# Redesigning a minibinder for a tRNA-modifying enzyme

The target is a tRNA-uridine aminocarboxypropyltransferase from Verrucomicrobiota: MGRPPLGNAVRCPRCRLTVRWCVCAAARPVEVPLAVDVLMHHREHFRPTSTGHLIQRALPAARLHLWRRERRLASDEIRRSGRELWILHPHGHPPPADADPAAVQAVLLDGVWSEATGMLPDLAGWGRVVGLPMRGESRYWLRAQQAGGRFSTIEALLFLLGVLGLDAARRELELQFELHVYASLRLRGRKELAALFLSSSPVAKAWPEFLEALHTPRPLTLPGLTPPDAAQASANSP

The starting design is a 67-residue minibinder with three helices: GYEEFVEKLLPYFNEDELELLLLVLDVIKSMGGKVDWPDSFGPTETKIAFWLLKKLKEVIKEIEKQQ

Predicted starting complex, target first:
Amino acid sequence: MGRPPLGNAVRCPRCRLTVRWCVCAAARPVEVPLAVDVLMHHREHFRPTSTGHLIQRALPAARLHLWRRERRLASDEIRRSGRELWILHPHGHPPPADADPAAVQAVLLDGVWSEATGMLPDLAGWGRVVGLPMRGESRYWLRAQQAGGRFSTIEALLFLLGVLGLDAARRELELQFELHVYASLRLRGRKELAALFLSSSPVAKAWPEFLEALHTPRPLTLPGLTPPDAAQASANSP
Amino acid sequence: GYEEFVEKLLPYFNEDELELLLLVLDVIKSMGGKVDWPDSFGPTETKIAFWLLKKLKEVIKEIEKQQ
């Protein structure tokens, strides 16, 4: 018996959820004046709970770079002319109060805490290391059981947008983040936890009709998730 | 660990297969092994998930023969 073909109908290439729980039809591109780059630890790349890919989906101009210990990135692969590079890390200094967002390039370190800290020396001298006054409890409930109440990479971006006074973009990104978390909890069968998450989320108010459609037990045909030509769909069952 | 597990699978799975397999394993872990397959995956994804899990069993046997 041959391998069944893996068509694009299996997972959404943008949100990386299954077709059943894909939320891309509710998403809209978020425009921001700052440059955003995600430096993703290679171990994070294959973690199903990574938010680095969600950042790239929500901000189409954002770039994603894989970091491996074996290959150092050159600064000209990442730095953008005309912008000051801000490397986000909890031990960084507060950002300047009067920063022009259009003059900023934010580098988000994507990985667990030790991995993000381990990537930091490779960026020495490229820009300023910025620590944000992140307060409250993380809403990334896929990893909320971890000690210390750490924030996800996308939540660091949400805080940065708030610090820069970009409230409209922050609200738009927050809605997409919250919807992604909800769908991710449902995908994992965590129905009660997902209901609790949704009860305190702005998503139910913002997108009630989308949520109703998402709850349909049968797969939906959503924009960007329509399978490619039927000849590519799997015909075989295990 | 996890990274060593993933590295051992790279010769046997292309990137799309591996990403889906790892998601499937995360769902199985989240549900304590009792997955509600239609609720997490559609019918097509479920068939592919079963194929990937069967392939994983065969790959593990192959890796163990080489030790």

The site is rich in arginines, with hydrophobic patches between them. Binder helices 1 and 2 meet around the target's Phe46, and helix 2 runs on to the target's Leu187 and Arg188. Helix 3 and the loop before it lie against the target's N-terminal stretch, from Arg3 to Trp21.

All structures and binding changes here are computed, not observed in an experiment. Each round mutates the running best and is compared with it.

## Round 1: E19L

E19L sharply reduces predicted binding. In binder helix 2, Glu19 forms salt bridges with the target's Arg11 and Arg16 and rests on its Phe46. Leucine cannot pair with those charges, which may matter in this design, but the variant has no reliable pose to inspect.

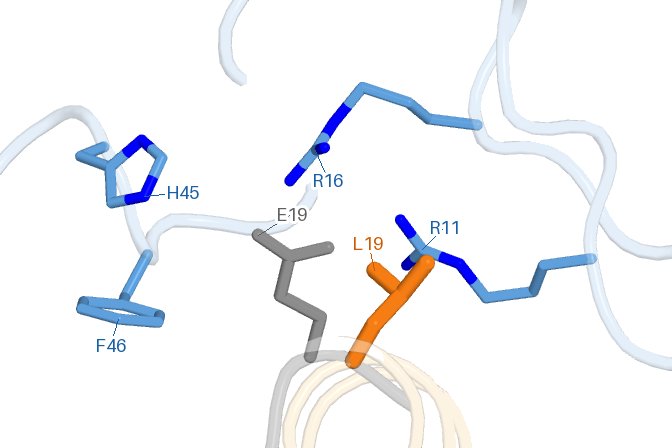
E19L overlaid on the earlier pose near target Arg11, Arg16, His45 and Phe46, with the old side chain gray, the new one orange and target residues blue. Only one of the repeated predictions is pictured each time, with dashes for its possible hydrogen bonds; the discussion ignores those that don't recur across predictions.

## Round 2: L22M

With L22M, predicted binding is essentially unchanged. Leu22, in helix 2, sits against the target's Phe46, whereas the more flexible methionine only grazes Phe46 and Pro48. Binder Tyr2 gains hydrogen bonds to the target's backbone while binder Glu15 loses its bond to target His45, so the changes may cancel. Leucine stays.

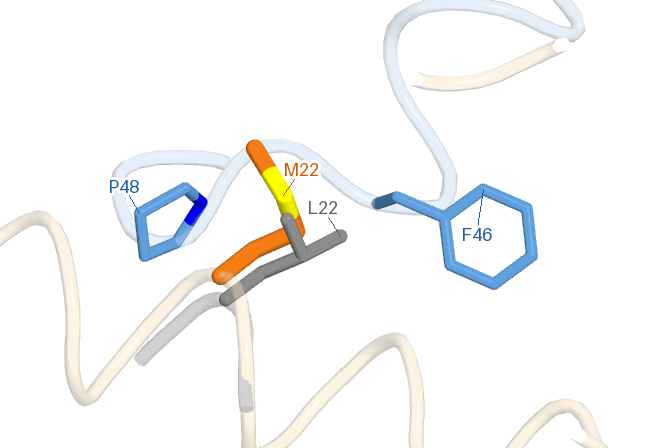
L22M beside target Phe46 and Pro48.

## Round 3: E17Y + E19Q

Predicted binding is greatly reduced by E17Y + E19Q. In helix 2, Glu17 touches the target's Leu6 and Glu19 pairs with its arginines. Removing both charges may be costly on this positive surface, though the model cannot place the variant reliably and neither mutation can be singled out.

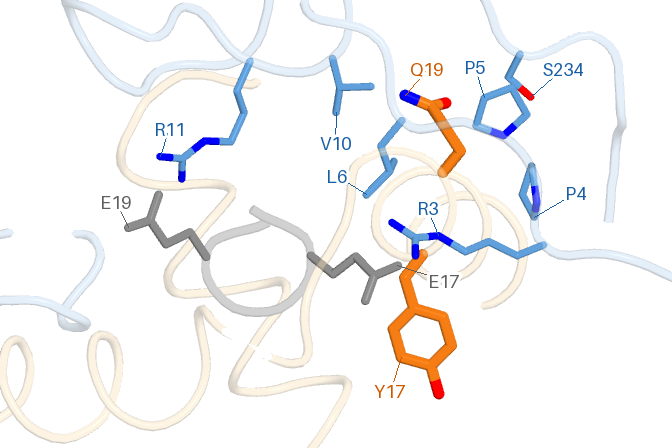
E17Y + E19Q overlaid on the earlier pose near target Arg3, Leu6, Val10 and Arg11.

## Round 4: D36E + E45Q

D36E + E45Q brings a large reduction in predicted binding. The binder's loop residue Asp36 pairs with target Lys191, while Glu45 in helix 3 touches target Val10 and hydrogen-bonds to the backbone of target Val19. Lengthening one acid or neutralizing the other could upset this geometry, but no dependable pose shows how.

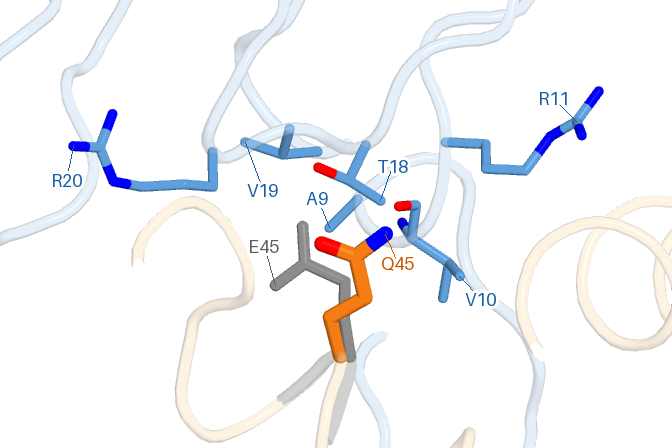
E45Q overlaid on the earlier pose near target Val10, Arg11, Thr18 and Val19.

## Round 5: E17D + V27E

Under E17D + V27E, predicted binding is strongly reduced. Both sit in helix 2, with Glu17 against target Leu6 and Val27 against target Arg188. An acid beside an arginine looks attractive, but it replaces a hydrophobic group, and aspartate suits helices poorly. With the pose uncertain, either explanation is tentative.

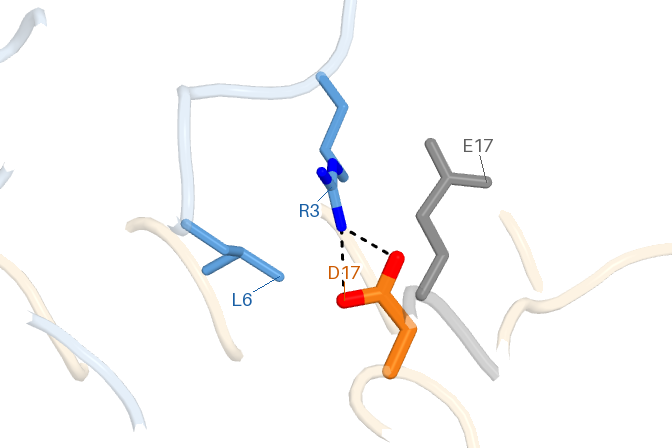
E17D beside target Arg3 and Leu6.

## Round 6: I48Y

I48Y improves predicted binding. From helix 3, Ile48 contacts the target's Leu6 and Val10, while tyrosine keeps Val10 and reaches Pro4. Aromatic rings stack well on proline, which may outweigh binder Asp26 losing touch with target Pro48. This becomes the running best.

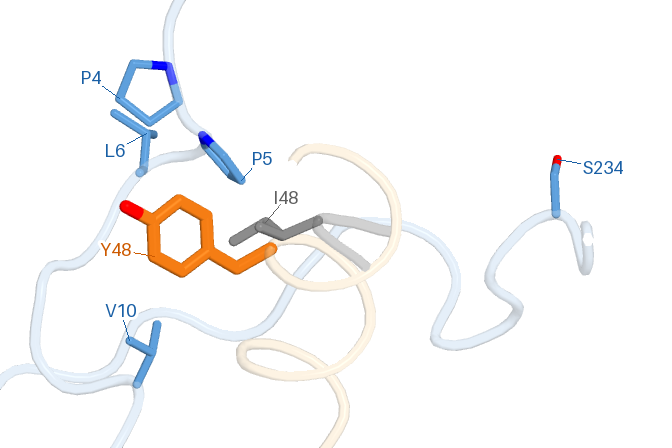
I48Y among target Pro4, Pro5, Leu6 and Val10.

## Round 7: L20F + G42T

Predicted binding is improved with L20F + G42T. In helix 2, Leu20 rests on target Val10, and phenylalanine extends that contact to target Arg11. In the loop, Gly42 only brushes target Arg20, whereas threonine nestles against target Val19.

Elsewhere, binder Glu15, Asp26 and Val27 gain packing on target His45, Pro48 and Leu187, respectively. A snugger fit probably helps, though the credit cannot be divided. Both mutations are carried forward.

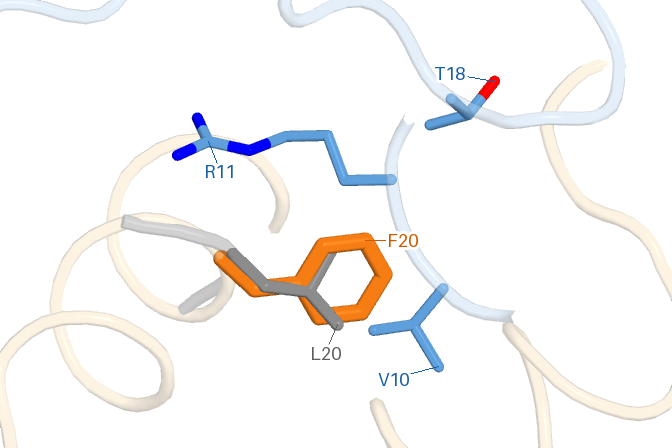
L20F beside target Val10, Arg11 and Thr18.

## Round 8: N14Q + E19L

The pair N14Q + E19L improves predicted binding. Just before helix 2, Asn14 hardly reaches target Arg3, but the longer glutamine hydrogen-bonds to it, and binder Asp16 gains a salt bridge there too. Leu19 gives up glutamate's salt bridges and a hydrogen bond to target His45, instead lying against His45 and Phe46. Both mutations join the running best.

E19L alone was very costly in round 1, so its effect seems to depend on context. Gln14, the mutations kept since then, or both may make those salt bridges dispensable.

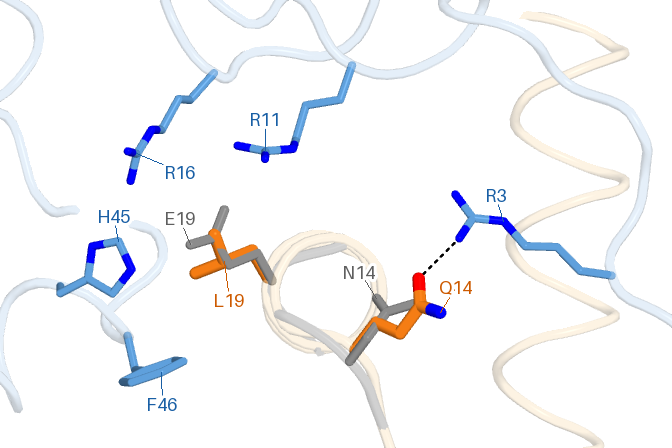
N14Q + E19L with target Arg3, Arg11, Arg16, His45 and Phe46.

## Round 9: L18F

After L18F, predicted binding is steeply reduced. Leu18 in helix 2 is one of the side chains surrounding the target's Phe46. A rigid, larger ring may crowd that cluster, though there is no trustworthy pose to confirm it.

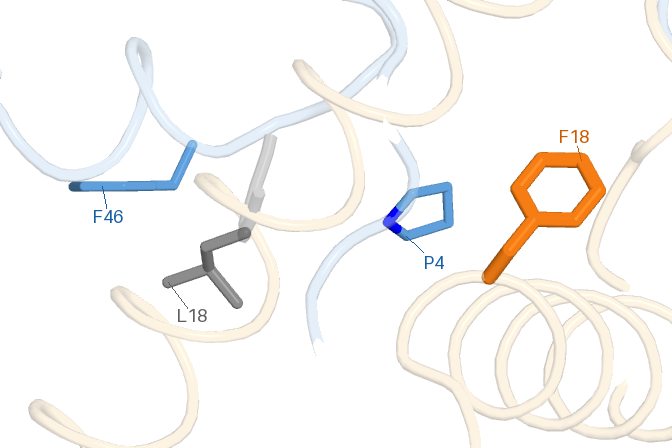
L18F overlaid on the earlier pose near target Pro4 and Phe46.

## Round 10: D39Q

D39Q reduces predicted binding. The backbone of loop residue Asp39 hydrogen-bonds to target Trp21, while glutamine makes no lasting contact. Binder Ser40 and Thr42 also lose their hold on target Thr18 and Val19, and binder Phe20 leaves target Arg11. Aspartate may help set the loop's shape.

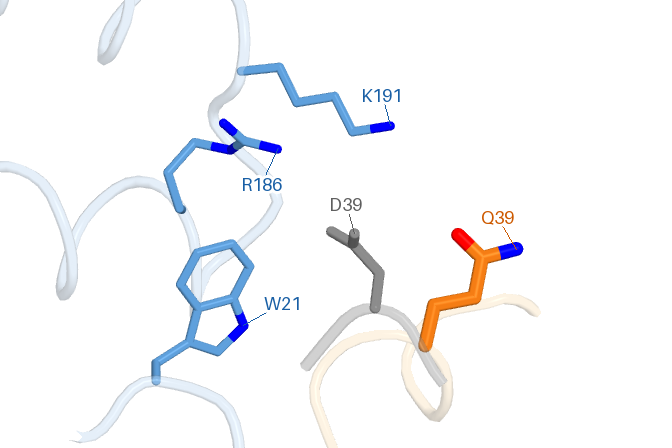
D39Q near target Trp21, Arg186 and Lys191.

## Round 11: D16Y + D39Y

Predicted binding is heavily reduced with D16Y + D39Y, and the pose becomes uncertain. The pair removes the helix 2 salt bridge from Asp16 to target Arg3 and again replaces the loop aspartate beside target Trp21. That fits a role for Asp39, although either tyrosine could be responsible.

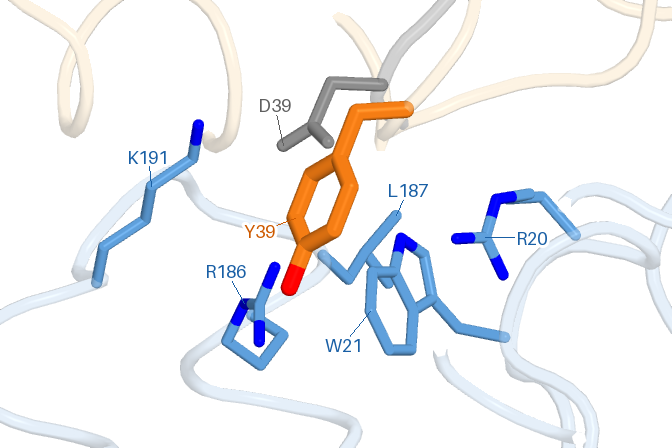
D39Y overlaid on the earlier pose near target Arg20, Trp21, Arg186 and Lys191.

## Round 12: E3Q + E17F

E3Q + E17F leaves predicted binding much reduced. Glu3 in helix 1 pairs with target Arg47, despite lying near target Glu115, and Glu17 in helix 2 now pairs with target Arg3. Neither replacement can form a salt bridge, a plausible cost, though no convincing pose emerges.

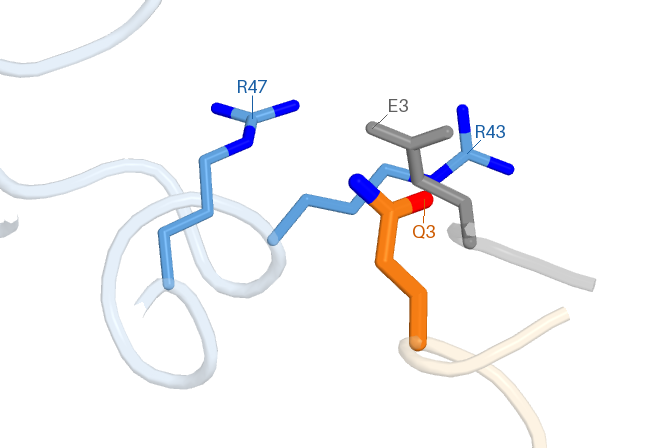
E3Q overlaid on the earlier pose near target Arg43 and Arg47.

## Round 13: W51Y

Predicted binding is about unchanged by W51Y. Trp51 in helix 3 covers the target's Gly2, Arg3 and Pro4 and hydrogen-bonds to the Gly2 backbone. Tyrosine holds none of these steadily, so the contacts do not explain the tolerance. Tryptophan is retained.

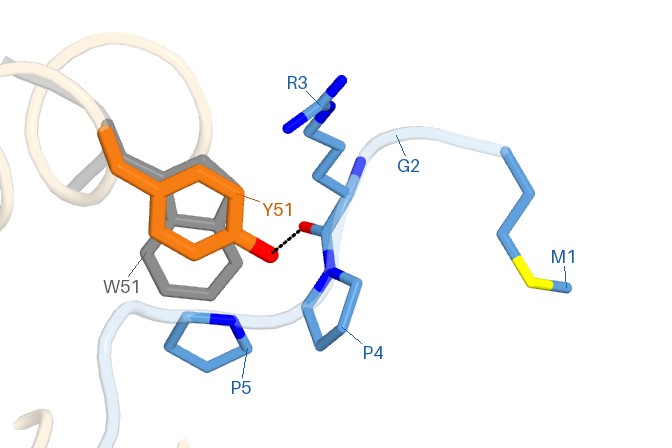
W51Y beside the target's Met1 to Pro5 segment.

## Round 14: S30D + M31R

Together, S30D + M31R reduce predicted binding. Late in helix 2, Ser30 hydrogen-bonds to the backbone of target Arg188, and Met31 lies on target Arg188 and Gly189. Aspartate swaps that bond for salt bridges to target Arg188 and Arg190, while arginine bonds to the Gly189 backbone.

Why the drop? Perhaps Arg31 adds unwelcome positive charge. Binder Glu45 also loses a hydrogen bond to the backbone of target Arg11, which it has acquired since the start.

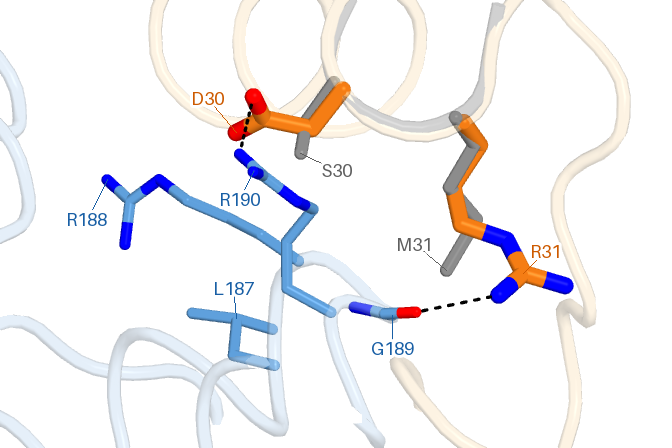
S30D + M31R against target Leu187, Arg188, Gly189 and Arg190.

## Round 15: L19Y

With L19Y, predicted binding is reduced. Leu19 fits against target His45 and Phe46 from helix 2. Tyrosine keeps Phe46 but trades His45 for target Arg11 and Arg16, and binder Glu45 again loses its bond to Arg11. The ring may be too bulky here.

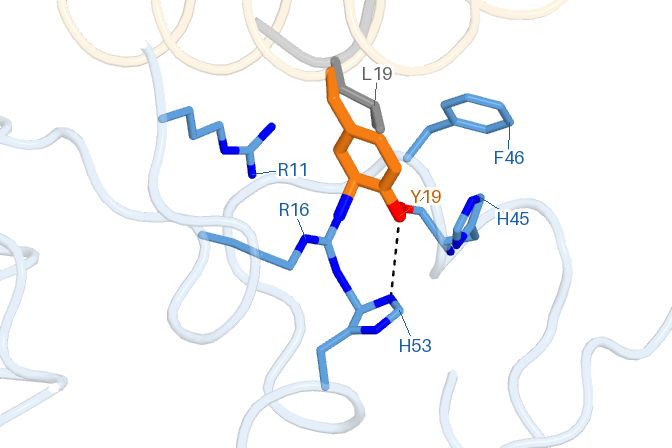
L19Y among target Arg11, Arg16, His45 and Phe46.

## Round 16: E7D

E7D leaves predicted binding effectively unchanged. Either acid forms a salt bridge from helix 1 to the target's Arg43, whose flexible side chain can presumably absorb the difference in length. Glu7 stays.

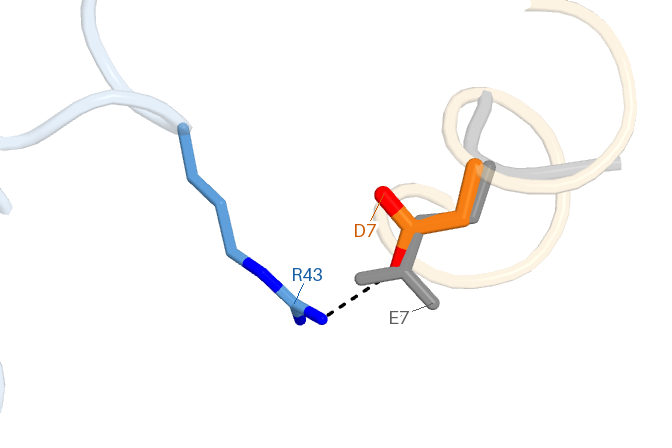
E7D beside target Arg43.

## Round 17: L23N + W51F

Predicted binding is reduced by L23N + W51F. In helix 2, Leu23 presses against target Arg11 and Leu187, whereas polar asparagine merely skims the surface. In helix 3, Phe51 keeps only target Arg3 from tryptophan's contacts. Binder Asp16 and Glu45 also lose their bonds to target Arg3 and Arg11. Since W51Y was tolerated, L23N is the likelier cause, but it is not tested alone.

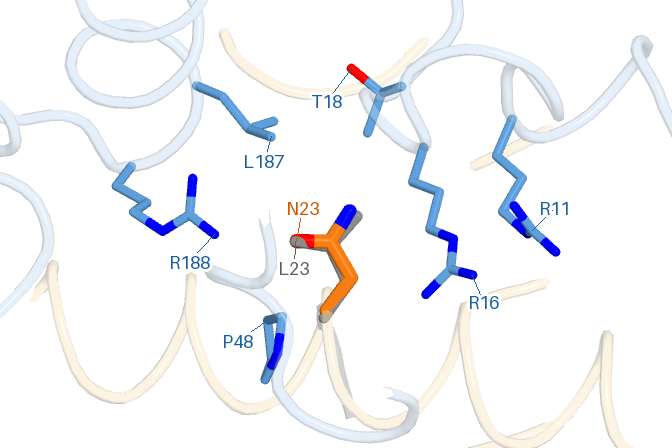
L23N amid target Arg11, Arg16, Thr18, Pro48, Leu187 and Arg188.

## The overall best

The round 8 design carries N14Q + E19L + L20F + G42T + I48Y. Its modelled interface is confident, and its predicted binding is greatly improved over the start.

Its sequence is: GYEEFVEKLLPYFQEDELLFLLLVLDVIKSMGGKVDWPDSFTPTETKYAFWLLKKLKEVIKEIEKQQ

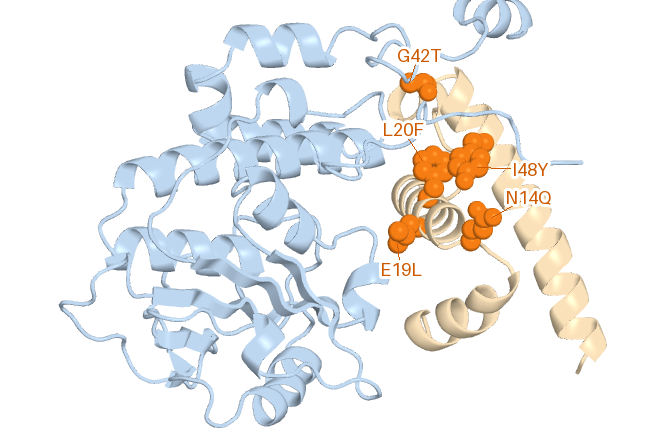
The final complex, with the target pale blue, the binder pale orange and side chains that differ from the start as orange spheres.

## What this target wants

The predictions favor close hydrophobic packing bordered by acids. Binder Leu18, Leu19 and Leu22 gather around target Phe46, with Leu19 favored only in the later context, and Leu23 covers target Leu187. Aromatic Phe20 and Tyr48 suit the target's N-terminal stretch, alongside the small Thr42.

For polar contacts, the models favor binder Gln14, Asp16 and Glu17 around target Arg3, and acids at binder positions 3, 7 and 26 facing target Arg47, Arg43 and Arg188. They also favor keeping the binder's Asp39 loop and Glu45, which hydrogen-bond to the target. Many of these preferences rest on paired mutations or contacts alone.

Binder positions 7, 22 and 51 tolerate the similar residues tried singly. The predictions argue against aromatic rings at binder positions 18 and 19, replacing Asp39 and, less certainly, a polar residue at 23 or new charges at 27, 30 and 31. Even on this arginine-rich surface, extra salt bridges do not guarantee better predicted binding.